Modelling a nanobody against CalR8

A lone tyrosine, set on a strand near several arginines, marks the site considered here on the bacterial protein CalR8. The site spans helix, strand and loop, and mixes positive charge with small nonpolar patches. All structures and effects on binding below were computed from a predicted interface, and none was measured.

Target sequence: MHIDAFQTLADPTRRRIVETLRRGERQVGDIVEEAGVHQSGVSRHLRILHESGFVSVRPDGQRRLYSLKPEPFQELDAWLSPYRKLWEERLDRFGAALEQRQKQKNKK

Starting nanobody: QVQLQQSGGGLVQAGGSLRLSCAASGRTDDIFAMGWFRQAPGKEREFVGGIRWLDDSTTYADSVRGRFTISRDDAKATVYLQMNSLKPEDTAVYYCATDLKDTAGFRPSGYGIWGQGTQVTVSS

Here is the predicted structure of the unmutated complex.
Amino acid sequence: MHIDAFQTLADPTRRRIVETLRRGERQVGDIVEEAGVHQSGVSRHLRILHESGFVSVRPDGQRRLYSLKPEPFQELDAWLSPYRKLWEERLDRFGAALEQRQKQKNKK
Amino acid sequence: QVQLQQSGGGLVQAGGSLRLSCAASGRTDDIFAMGWFRQAPGKEREFVGGIRWLDDSTTYADSVRGRFTISRDDAKATVYLQMNSLKPEDTAVYYCATDLKDTAGFRPSGYGIWGQGTQVTVSS
Repeated sequence: MHIDAFQTLADPTRRRIVETLRRGERQVGDIVEEAGVHQSGVSRHLRILHESGFVSVRPDGQRRLYSLKPEPFQELDAWLSPYRKLWEERLDRFGAALEQRQKQKNKK
Repeated sequence: QVQLQQSGGGLVQAGGSLRLSCAASGRTDDIFAMGWFRQAPGKEREFVGGIRWLDDSTTYADSVRGRFTISRDDAKATVYLQMNSLKPEDTAVYYCATDLKDTAGFRPSGYGIWGQGTQVTVSS
């Protein structure tokens, strides 16, 4: 799977839908109400989210319940992992500088 | 809004085939599913089959399973009902309908916008 998660989540309506589904499975009526999204176009957004692997759907009687899939979020997390060094190294340098100042004070 | 235009239908001998079309226009991004229903004289409108936009999954009434096939044109918001091995019992007015709320099932009340209907007559 390509890292199309950025393209999928670039749309603010799709982000609101994803945020709503973080709280549990929802039918379309609940998504429209809770995410504050317009009913128009919700079908298209859900198709895009489904095709990109962000949501799954299960039948519940005459309605369908939408829920998040973990895989694209795991991929986003993996993509971010090497960049954490940018601030982890800064914290290490800060800690080393504090230790150096403590050593200098102790000599005097 | 969504508008539906039906085409196809007519008279055919038992054992024959027909293909019905239902073309959607307007706000077709709002469609969750399309269903086919039929109504014989003096009877209630009954579910024939449907297709969901999400994944093109299809569902059929038991009376037509294996004989009827629903497909969708990827380039157009058009749905087809291919009817094979037709029987006189299949004689009815056929309607397509759209589900705009993701509530559709086997009941007509779950569908919001309806086509005009097309007559299918199967002679013995």

Residues are numbered sequentially along each chain, without an antibody numbering scheme. In the starting model, the binder's CDR1 lay against target residues S40 to R44, with its F32 reaching V28 and L46 as well. CDR2 faced target R47, H50, V57, R64 and Y66, and CDR3 met V28, Q39, Q62, R64 and Y66. Every change was made in the binder.

1. T103Y, in CDR3, was predicted to weaken binding. Threonine had only grazed target Q62, and with the larger tyrosine the complex could not be modelled reliably. So slight an original contact did not explain the loss, and the starting design was kept.

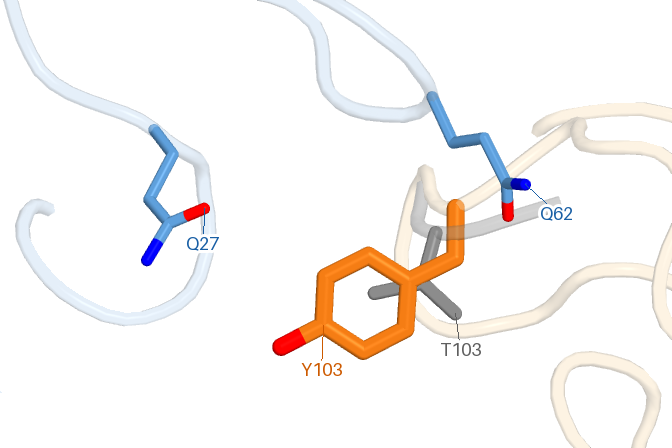
T103Y near target Q27 and Q62, with the old side chain gray, the new one orange and target residues blue, as in all close-ups. The close-ups each come from a single predicted structure, whose polar contacts are dashed; the text goes by what most predictions agree on, which may be fewer bonds.

2. L54T, in CDR2, gave a much poorer predicted binder. Leucine had rested against target R47, H50, V57 and Y66, and the threonine variant had no dependable placement. In this version of the loop, a shorter, more polar side chain probably could not replace that packing.

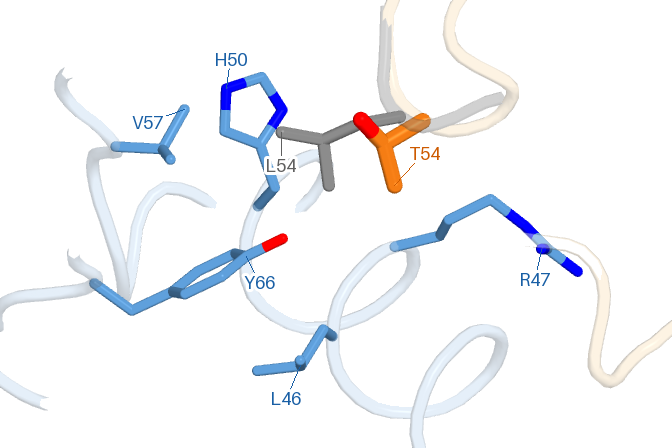
L54T, laid onto the earlier pose, with target L46, R47, H50, V57 and Y66.

3. F32T + L54E was predicted to be very harmful. The CDR1 phenylalanine had covered target V28, V42, S43 and L46, while the leucine filled the neighbouring patch. No trustworthy complex emerged with both replaced. Losing two hydrophobic side chains was a plausible cause, though their shares could not be separated.

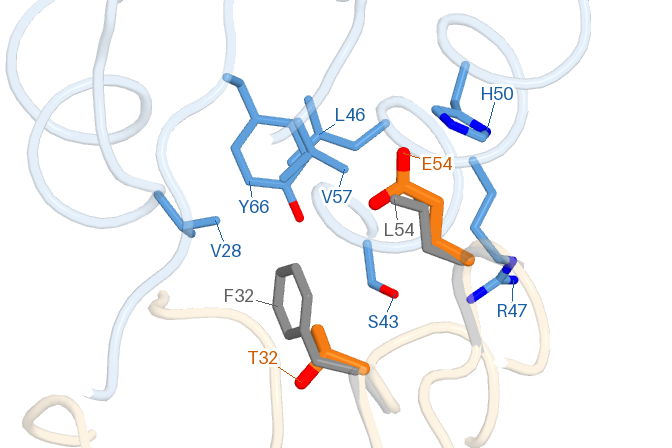
F32T + L54E, laid onto the earlier pose, with target residues including V28, L46, H50 and Y66.

4. R52H + T103Y ranked higher and became the best design so far. In CDR2, R52 had pressed its positive charge against target R64. The mostly neutral histidine kept the packing and added a hydrogen bond to R64, while Y103 settled against target R63. The binder's S57 also bonded to R64, and its L54 reached target L46. Since T103Y alone had ranked lower, relief of charge repulsion probably mattered, perhaps in cooperation with the tyrosine.

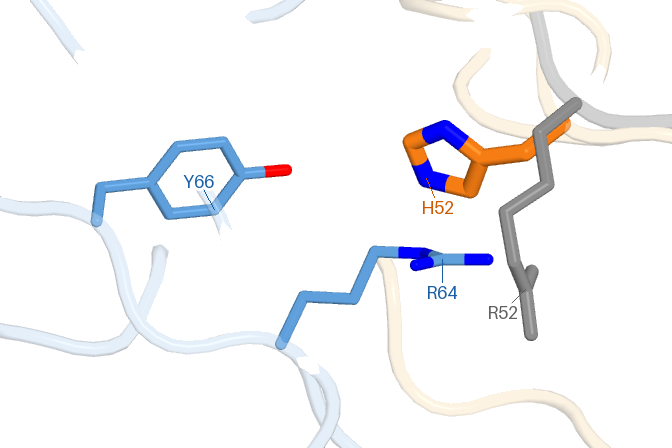
R52H beside target R64 and Y66.

5. H52N ranked far lower than that design. Histidine had both packed against and hydrogen-bonded to target R64, whereas the asparagine variant could not be placed with confidence. Asparagine is also neutral and polar, so avoiding positive charge was apparently not enough. The ring's shape or reach may have counted too.

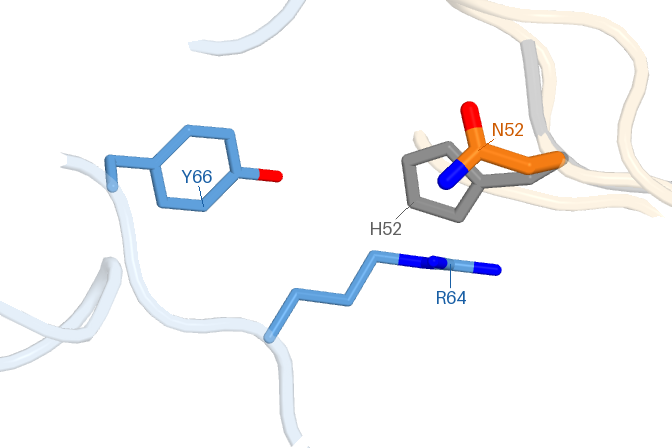
H52N, laid onto the earlier pose, with target R64 and Y66.

6. D102N, in CDR3, was predicted to weaken binding greatly. Aspartate had lain against target V28 and R64 and hydrogen-bonded to Y66, and its replacement left no reliable model. Asparagine is nearly the same size but uncharged, which suggested that the carboxylate was important beside the arginine and tyrosine.

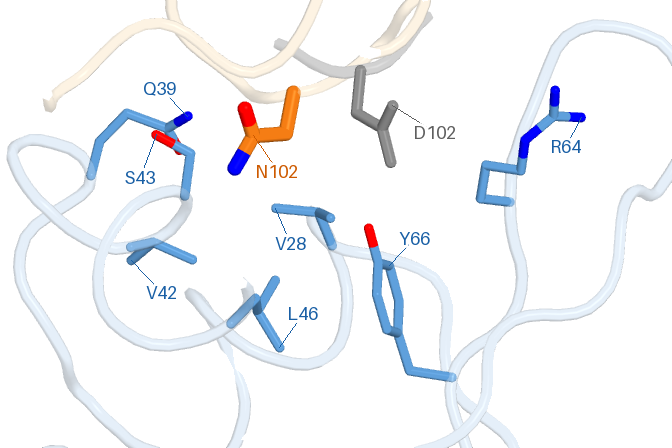
D102N among target residues including V28, R64 and Y66.

7. L54T, now in the design carrying H52 and Y103, was predicted to be very harmful. Leucine had contacted target L46, R47, H50 and Y66, and with threonine the binder's position was again uncertain. The changes at 52 and 103 had evidently not made up for the lost packing.

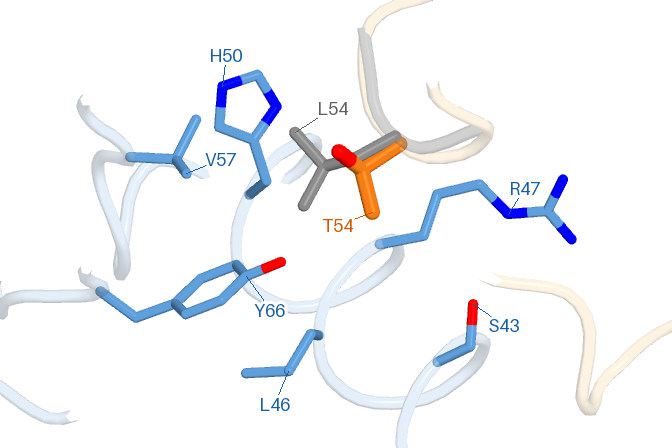
L54T, laid onto the earlier pose, with target residues including L46, R47, H50 and Y66.

8. I31T + H52W produced a far poorer predicted binder, with no credible placement. I31, in CDR1, had hydrogen-bonded to target S43 through its backbone, which threonine could in principle also do. Bulky tryptophan may have disturbed the fit that histidine made with target R64, but neither change was tried alone.

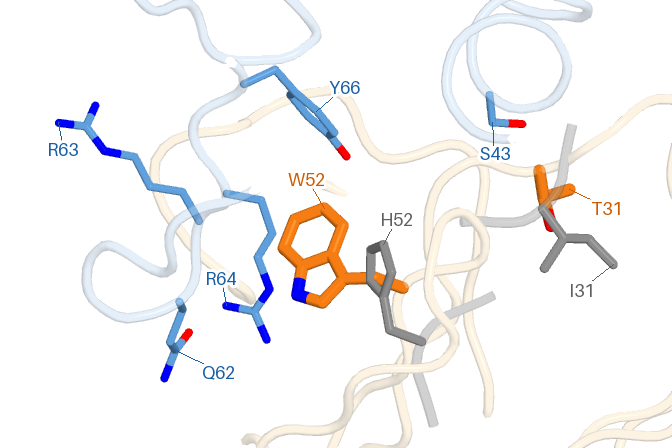
I31T + H52W with target S43, Q62, R63, R64 and Y66.

9. Y111F, in CDR3, was predicted to be helpful and was carried forward. Neither ring made a lasting contact with the target. Elsewhere in the loop, however, the binder's A104 gained a backbone-to-backbone hydrogen bond with target Q62 and packed against Q62 and R63. Removing the hydroxyl may have acted indirectly, by adjusting how CDR3 sat.

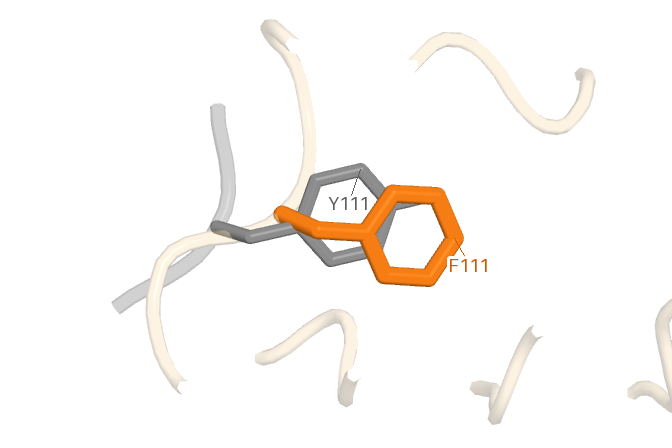
Y111F, with no target residue close enough to be drawn.

10. F32I + L54S ranked far below the best design so far. F32 had packed against target V28 and S43, and L54 against L46, R47, H50 and Y66. The variant yielded no dependable complex. Both substitutes were smaller and probably left surface uncovered, although the pairing hid what each had cost.

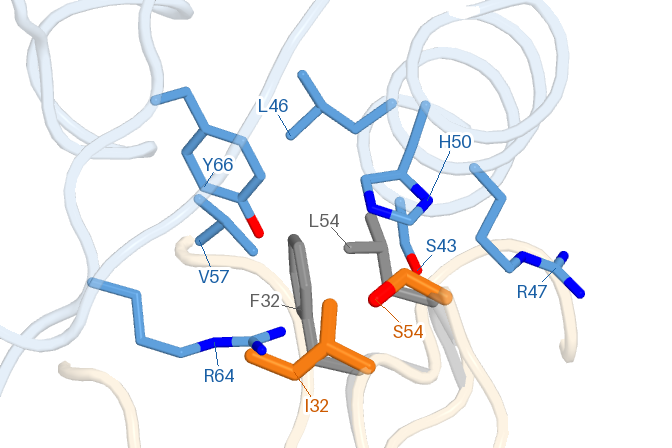
F32I + L54S, laid onto the earlier pose, with target residues including S43, L46, H50 and Y66.

11. W53F, in CDR2, was predicted to strengthen binding and was retained. Tryptophan and phenylalanine each merely brushed target R47, so the contacts offered no explanation for the gain.

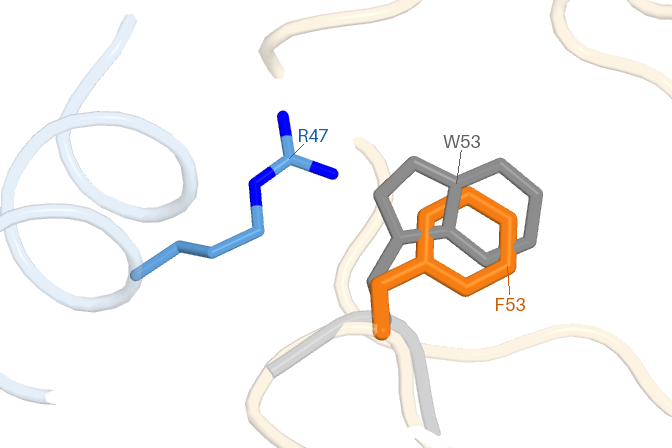
W53F beside target R47.

12. L54T + G112D ranked higher and became the best design so far. Leucine had packed against target L46, R47, H50, V57 and Y66. Threonine sat differently, against S43, L46 and Y66, and hydrogen-bonded to R64 and Y66. The binder's F53 gained a backbone hydrogen bond to target R47, its D55 packed against H50, and its F32 reached V42. Position 112, in CDR3, made no persistent target contact before or after. L54T had ranked far lower twice, so its value apparently depended on context: F53, F111, D112 or some combination may have allowed the new arrangement.

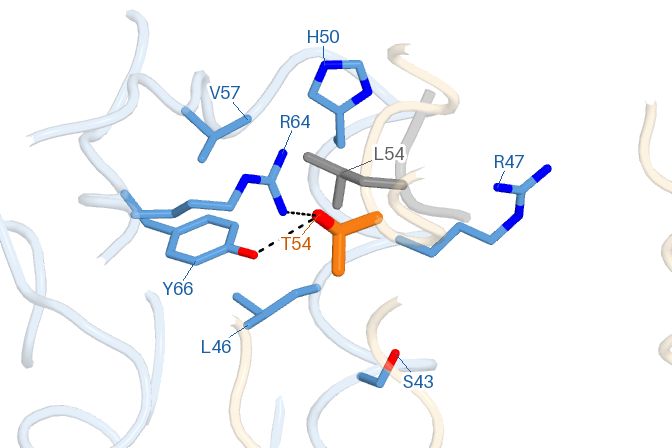
L54T among target residues including S43, L46, R64 and Y66.

13. D29W + Y103E was predicted to be harmful. In CDR1, tryptophan gave up the aspartate's salt bridge to target R44, though it packed against G41 and R44, hydrogen-bonded to S40 and made a backbone bond with R44. Glutamate at 103 lost the tyrosine's packing on target R63 and only skimmed Q62. The new contacts seemingly did not repay these losses, and placing an acid near an arginine had not guaranteed a salt bridge.

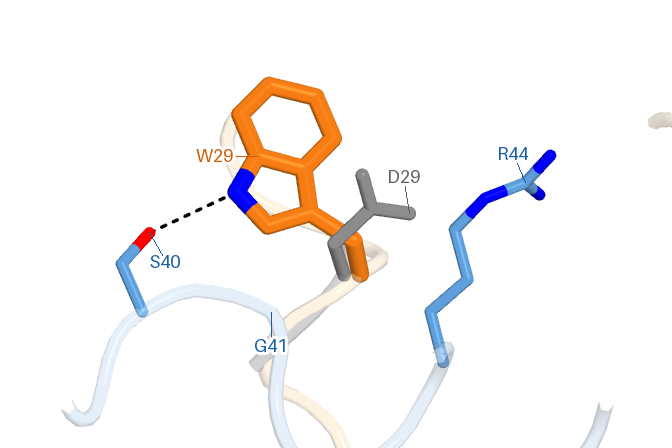
D29W with target S40, G41 and R44.

14. T54S + A104L was a much poorer predicted binder. Serine lost the threonine's packing and its hydrogen bonds to target R64 and Y66, making only a backbone bond to H50. The binder's D55 also lost a salt bridge to R64. Leucine at 104 kept the alanine's contacts and added target P59 and R64, while the binder's D29 gained a backbone bond with R44. The losses pointed to CDR2, where threonine's methyl group may have positioned its hydroxyl, but crowding by leucine could not be excluded.

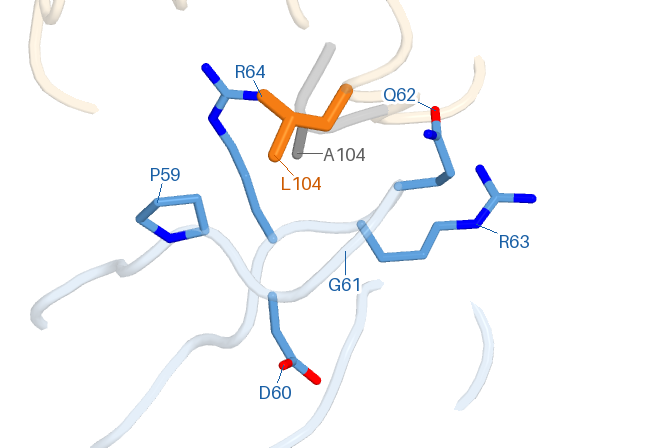
A104L with target residues including P59, Q62, R63 and R64.

15. R27A + K101Y ranked lower. Alanine removed a CDR1 hydrogen bond to target S40, while in CDR3 a faint contact with target R63 gave way to an equally faint one with Q39. The binder's T54 shifted from S43 toward H50, and both T54 and D55 lost their bonds to target R64. A backbone bond gained between binder D29 and target R44 apparently did not compensate. Neither change could be singled out.

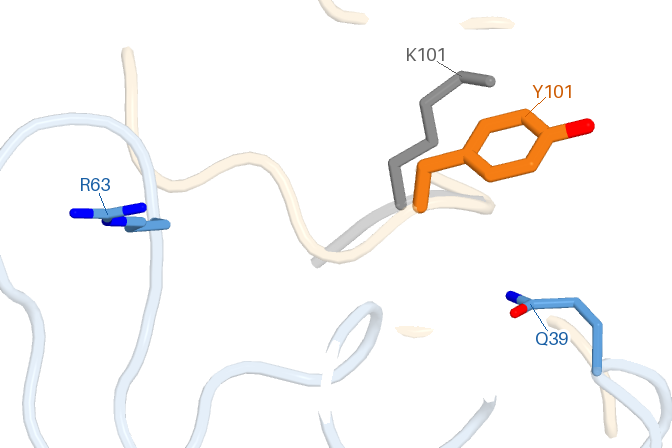
K101Y with target Q39 and R63.

16. D29Q + A104G was predicted to weaken binding. Glutamine packed against target G41 and R44 and bonded to the R44 backbone, but could not form the salt bridge. The more flexible glycine lost the alanine's backbone bond to target Q62 and its packing on Q62 and R63. Either loss could have outweighed the hydrogen bond that binder H52 regained with R64.

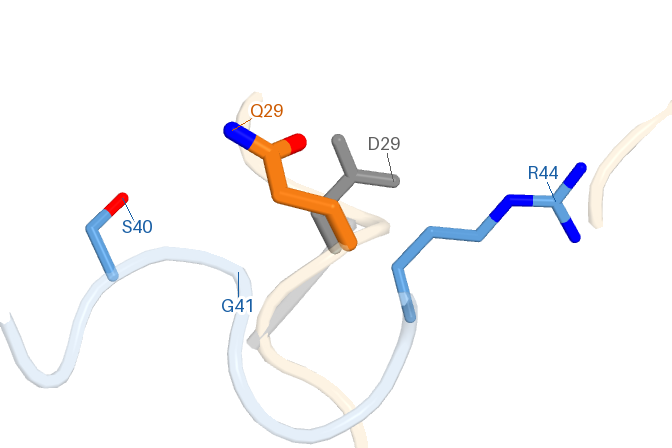
D29Q with target S40, G41 and R44.

The best design overall was variant 12, carrying R52H + W53F + L54T + T103Y + Y111F + G112D. It ranked far higher than the starting nanobody, and its interface was predicted with confidence.

Final nanobody: QVQLQQSGGGLVQAGGSLRLSCAASGRTDDIFAMGWFRQAPGKEREFVGGIHFTDDSTTYADSVRGRFTISRDDAKATVYLQMNSLKPEDTAVYYCATDLKDYAGFRPSGFDIWGQGTQVTVSS

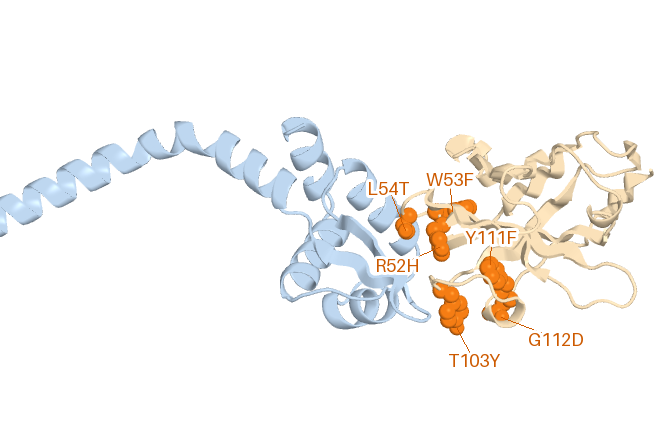
The final complex, with the target pale blue, the binder pale orange and side chains that differ from the start as orange spheres.

The predictions favored a binder that met the target's arginines with acids and well-fitted polar groups. Target R64 and Y66 were central. They were served by a carboxylate at binder position 102, histidine at 52, aspartate at 55 and threonine at 54, although threonine was favored over leucine only alongside F53, F111 and D112. In the final model, binder D29 paired with target R44, and D56 and framework D74 paired with R47, though the last two were never varied.

Around these charges, the preferred design kept an aromatic ring at binder position 32 over target V28 and V42, R27 against target S40, and tyrosine and alanine at 103 and 104 along target Q62 and R63. Much of that evidence came from paired changes. Phenylalanine was favored at 53 and 111, despite little or no side-chain contact. The predictions argued against positive charge facing R64, asparagine at 52 or 102, and, less directly, shrinking 32, placing serine at 54 or trading the salt bridge at 29 for more packing.